# A nanobody against acyl carrier protein

The target was acyl carrier protein from Pseudomonadota: MNASDLDKVRGFVAGMLRDHDDHGAFSDSESLIKVGRLDSLSVVKLVTFLEGDFAVDFGEVEFDPQRLDSVNGIAAVIEEYRALH

The starting nanobody, numbered sequentially along its chain: EVQLVESGGGLVQAGGSLRLSCAASGRTFGILSAGWFRQAPGKERTFVARIIFVDGETYYADSVKGRFTISRDNAKNTVYLQMNSLKPEDTAIYYCAALVGGWGLILKWYWGQGTQVTVSS

Structure prediction before any mutation:
């Protein structure tokens, strides 16, 4: 994943945190959802962001939302779907 | 199991309007969001719009912002796409999609059969 795409992911995550009144710094590897910085609604918004901004078509496959717990996790999902297509 | 049925597609002249409907049935209590995707011949299916059920927040692809509006009927399991100022580029099969599940549960997308929208110049 190139630096521009990673910045888009970081920007979206930062926006969601700001919407939860969380202005704290975060690294690409930090847990966001398990530690309570983001909630289950954030998962729904994350998958919508992937659909819109990264053209991810999840199809009819089952998806484990635990994969979206960090910037690195989100990036890995994007790269996996790009490699399959 | 969720079943989705789209309706409201058809042929319309450029500049015209259509309203698509997506009726959900089955185990609908688990639907977290619903939306619309479209696929033109020979192209990949692409995101159009989505509405989040818990807070009503809406998302749109840049190509449709200001022209399309997604909405939900609270009394029915039905989601609508109001399409205004239609262009020939909007010609596609439009699919309704529902996201089912929740945190701690495996997520699954359910899809309708699609409805054809054709915009003539």

All structures and changes in binding described here were computed, not measured.

## CDR1 and CDR3

I'd call G102->L a heavy loser for predicted binding. This CDR3 glycine had no steady target contact in the reference, the best design so far, and the mutant could not be placed with confidence. The loop may have needed glycine's small size or backbone freedom.

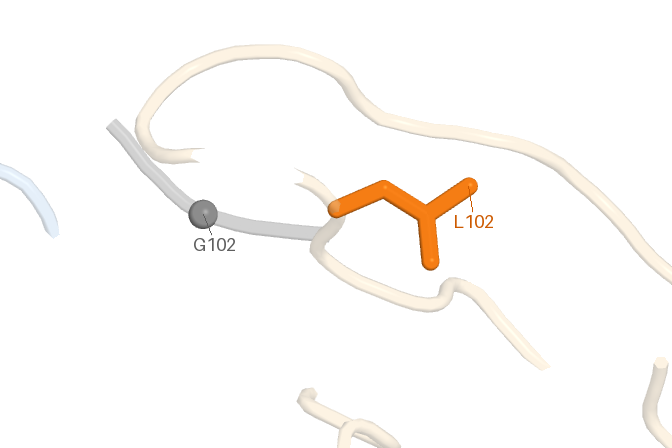
G102->L laid onto the reference pose, with the old side chain gray, the new one orange and no target residue (blue in the close-ups) near enough to draw. In every panel, a dashed line is a polar contact in that particular model; the text counts only contacts that most of the models share.

With L32->D, predicted recognition was far poorer than in the reference. The CDR1 leucine had rested against V44 on a target helix, while aspartate gave no reliable pose. Burying a charge against valine was probably costly.

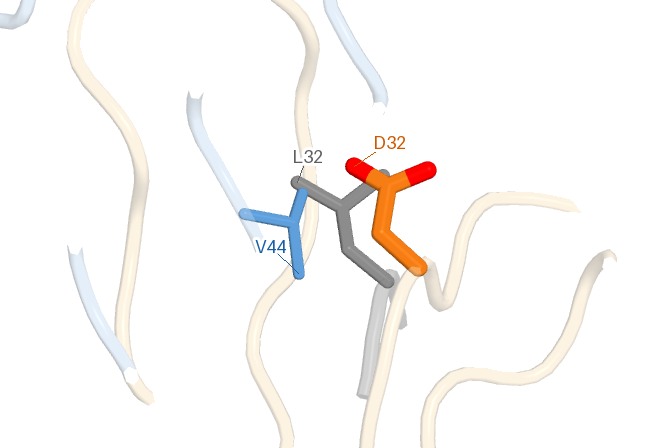
L32->D with target V44.

The verdict on L107->R was severely impaired predicted binding. This CDR3 leucine had packed against target F63 and P65 and formed a backbone-to-backbone hydrogen bond with F63. The mutant's pose was uncertain, perhaps because a long, charged side chain did not suit that nonpolar patch.

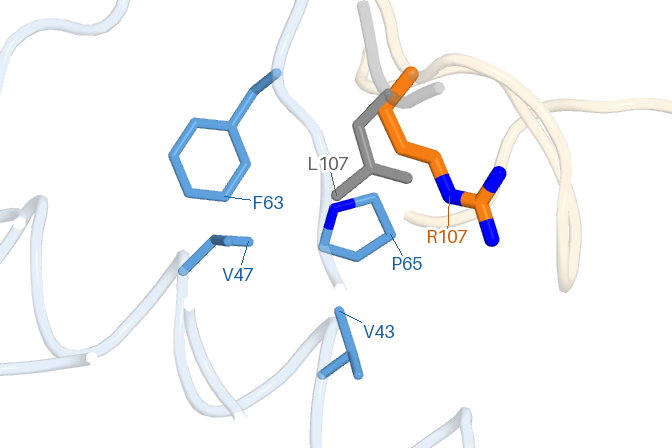
L107->R laid onto the reference pose, with target V43, V47, F63 and P65.

The L107->S mutant seemed, by prediction, to bind far less strongly than the reference. It too lacked a dependable pose. Serine can make the same backbone bond, so the loss suggested that leucine's side chain mattered as well.

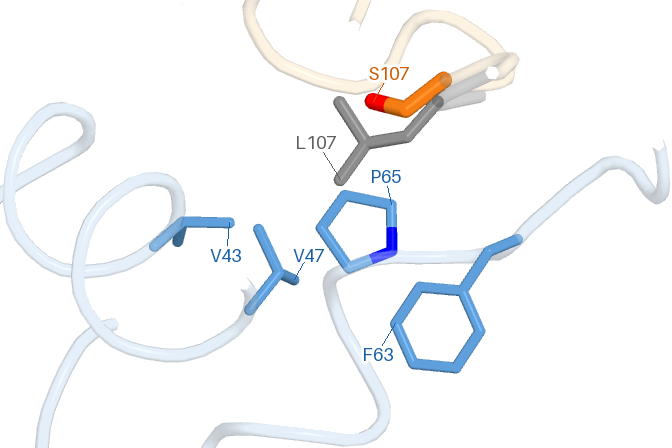
L107->S laid onto the reference pose, with target V43, V47, F63 and P65.

I'd call S33->F a loser by a wide predicted margin. The CDR1 serine had only grazed target V44, and phenylalanine left the binding mode unresolved. Light contact need not mean room for a ring.

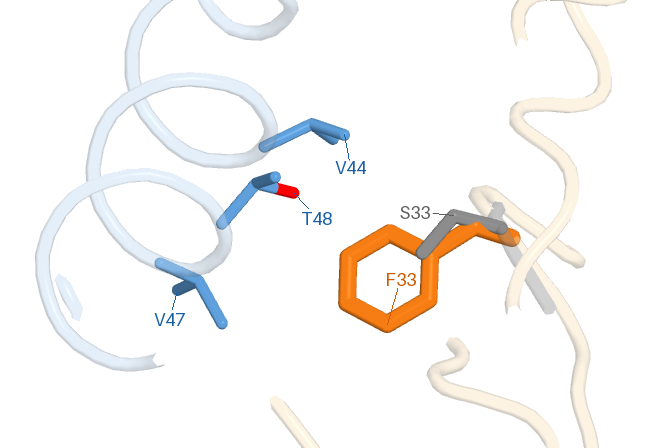
S33->F with target V44, V47 and T48.

In the W103->L mutant, modelled recognition fell far below the reference. The CDR3 tryptophan had lain against target S40, and no credible pose emerged with leucine. The broad ring probably offered a surface that leucine could not match.

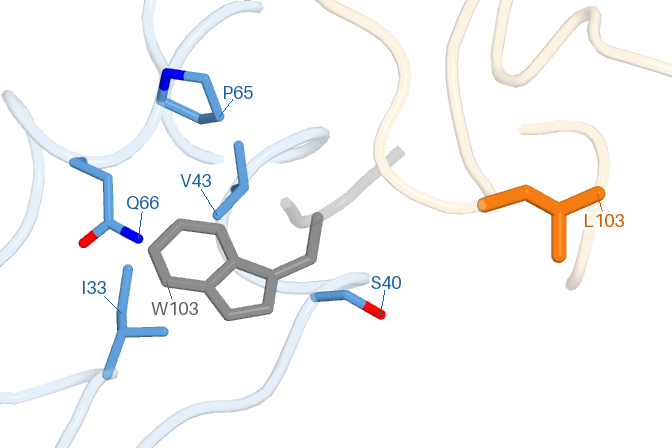
W103->L laid onto the reference pose, with target I33, S40, V43, P65 and Q66.

For I106->V, the computed verdict was a roughly equivalent binder, so the reference stayed. In CDR3, isoleucine had touched target E62, F63 and D64, whereas the shorter valine kept only E62. The lost contacts apparently contributed little.

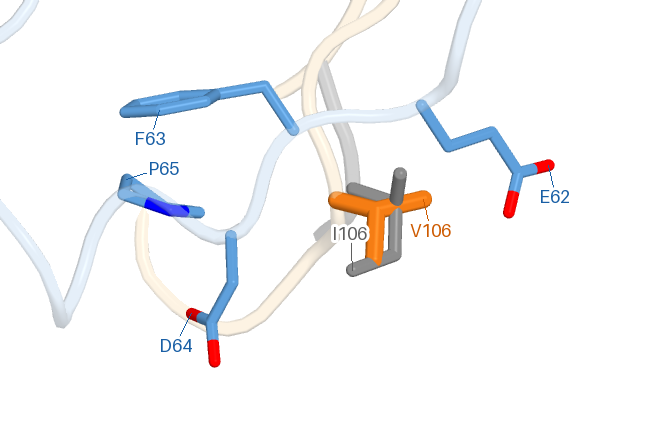
I106->V with target E62, F63, D64 and P65.

It seemed from the prediction that S33->W bound much less strongly than the reference. Serine's faint contact with target V44 gave way to an uncertain pose. A second aromatic failing here suggested crowding, against either the target or the binder itself.

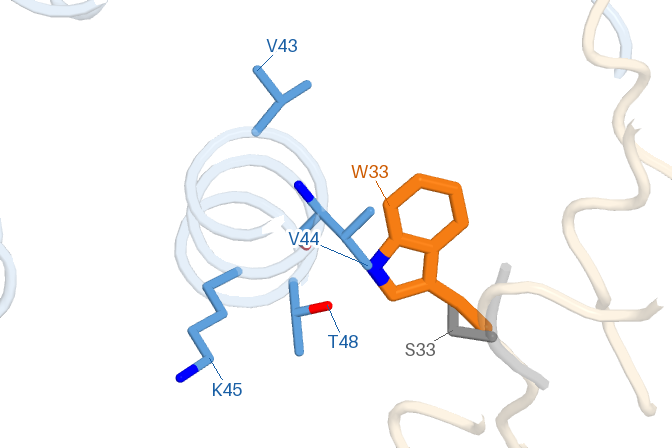
S33->W laid onto the reference pose, with target V43, V44, K45 and T48.

I'd count L107->A a large predicted loss. Alanine is nonpolar but has little of the reach that leucine had used against target F63 and P65, and the mutant had no trustworthy pose. The site seemed to require bulk as well as nonpolar character.

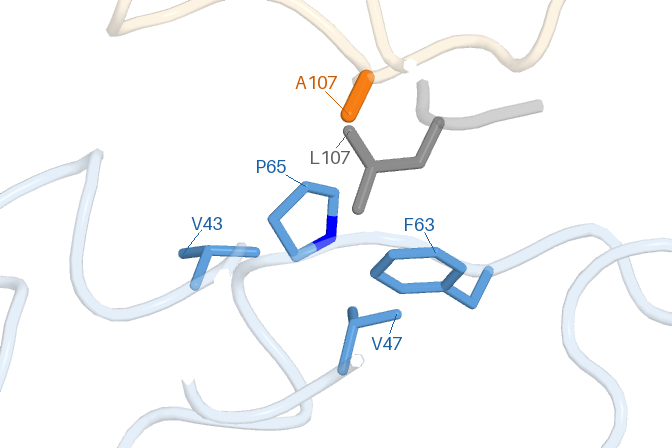
L107->A with target V43, V47, F63 and P65.

## CDR2 and the helix around L41

With V54->G, predicted recognition improved, and this mutant became the reference. Valine had packed against target L41. Glycine scarcely reached it, but the binder's neighbouring D55 now made contact there. Removing the branched side chain may have let CDR2 settle more comfortably against the helix.

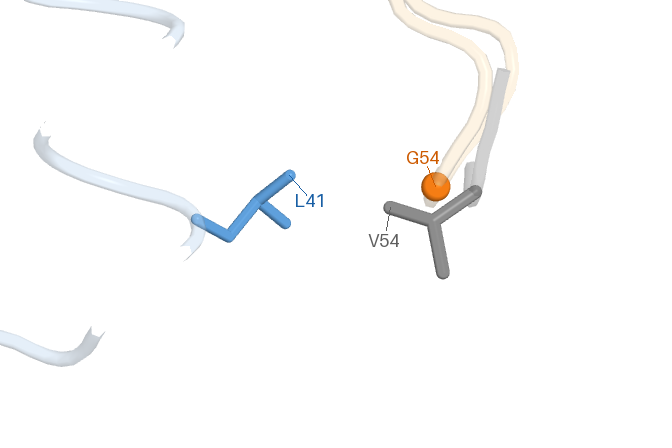
V54->G with target L41.

## CDR3 and the target's loops

The verdict on I106->L was improved predicted binding, and it joined G54 in the reference. Leucine kept isoleucine's contacts with target E62 and D64 but not F63, while binder I52 gained contact with target L41. Moving the side-chain branch away from the backbone may have eased the fit. As valine had suggested, this position did not need to touch F63.

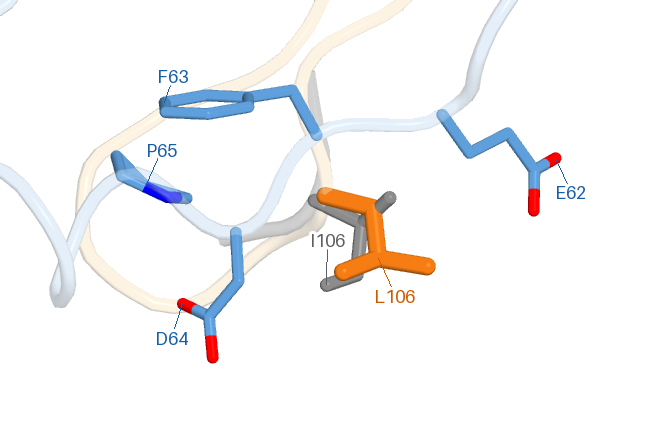
I106->L with target E62, F63, D64 and P65.

The L107->K mutant was expected to bind far less strongly than the reference. Leucine's packing and backbone bond at target F63 were replaced by an unresolved pose. Lysine, arginine, serine and alanine had all failed here, consistent with a need for a sizeable nonpolar residue.

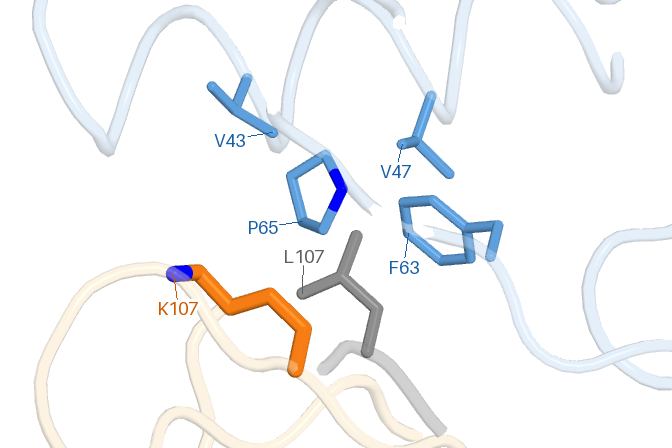
L107->K with target V43, V47, F63 and P65.

I'd call W103->L, tried on the updated reference, a predicted loser. By now the tryptophan nestled among target I33, K34, V43, P65, Q66 and D69, whereas leucine merely brushed S40. Binder I52 also lost target L41, and binder L99 lost target V47. A new contact between binder E44 and target H85 evidently did not compensate.

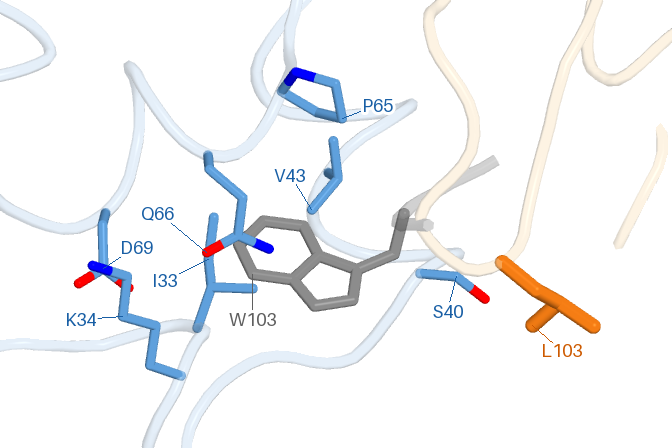
W103->L with target I33, K34, S40, V43, P65, Q66 and D69.

In the G102->F mutant, computed recognition was far poorer than in the reference. Glycine had lightly touched target P65, but phenylalanine found no steady partner. Binder I52, L99 and W103 lost target L41, V47 and I33, respectively, although binder Y59 and W111 gained target K45 and E60. As with leucine, a bulky replacement may have distorted the loop.

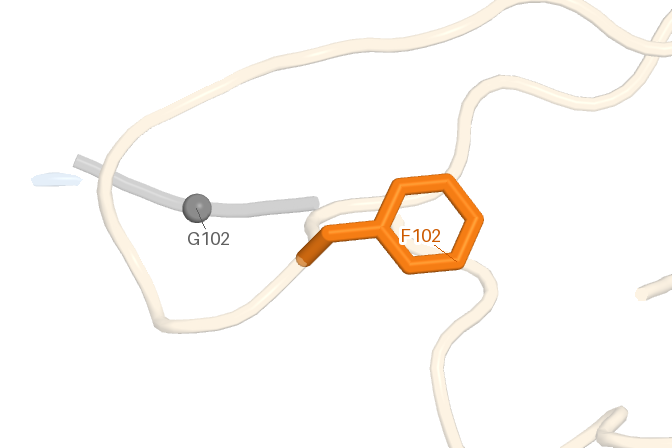
G102->F with the old binder laid onto the new pose and no target residue near enough to draw.

For W109->N, the predicted verdict was an improved binder, which became the reference. The CDR3 tryptophan had packed against target V47, F58 and F63 and hydrogen-bonded to E51. Asparagine kept only the hydrogen bond. Binder K108 gained contact with target E60, while L107 stopped packing against F63 but retained its backbone bond. The contacts did not readily explain the gain, though the large ring may have fitted awkwardly.

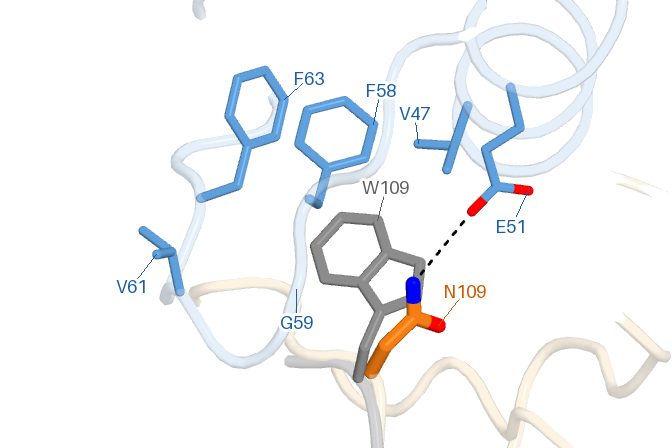
W109->N with target V47, E51, F58, G59, V61 and F63.

It seemed that K108->Y bound far less strongly than the reference in the model. The CDR3 lysine had lain against target E60 and E62. Tyrosine touched and hydrogen-bonded to E62 but lost E60. Binder I52 lost target L41 and W103 lost target I33 and K34, while binder L99 and L107 gained target V44 and F63. Removing a positive charge beside glutamates may have hurt, as may the shifted packing.

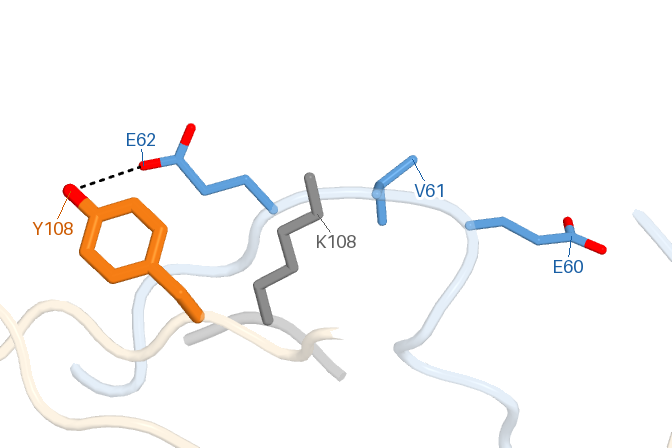
K108->Y with target E60, V61 and E62.

## The whole interface

The best design carried V54->G, I106->L and W109->N. It had a confidently modelled interface and was predicted to bind far better than the starting nanobody.

Its sequence was: EVQLVESGGGLVQAGGSLRLSCAASGRTFGILSAGWFRQAPGKERTFVARIIFGDGETYYADSVKGRFTISRDNAKNTVYLQMNSLKPEDTAIYYCAALVGGWGLLLKNYWGQGTQVTVSS

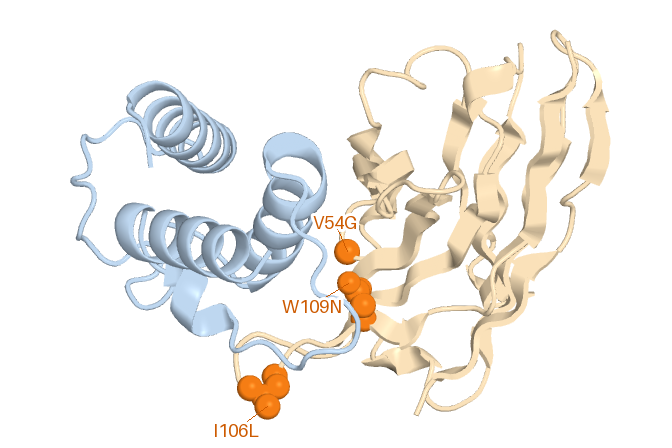
The final complex, with the target pale blue, the binder pale orange and the side chains that differ from the start as orange spheres.

In CDR3, the predictions favored tryptophan at 103, resting between the target's I33 and P65 regions, and leucine at 107, against target P65 and backbone-bonded to F63. They also favored leucine at 106, lysine at 108 beside target E60 and E62, and a compact asparagine at 109 bonding to target E51. Along the target's L41 and V44 face, they favored nonpolar leucine at binder position 32 and glycine at 54.

Salt bridges persisted from binder R45 to target D57, binder R50 to target E51, and binder D55 and E57 to target K45. So did the packing of binder F47 and Y59 against target T48, although none of these positions was mutated.

The predictions argued against bulk at binder positions 33 and 102, aspartate at 32, leucine at 103, small or charged residues at 107, and tyrosine at 108. Overall they favored fit over size, since each accepted mutation reduced that residue's own contacts with the target.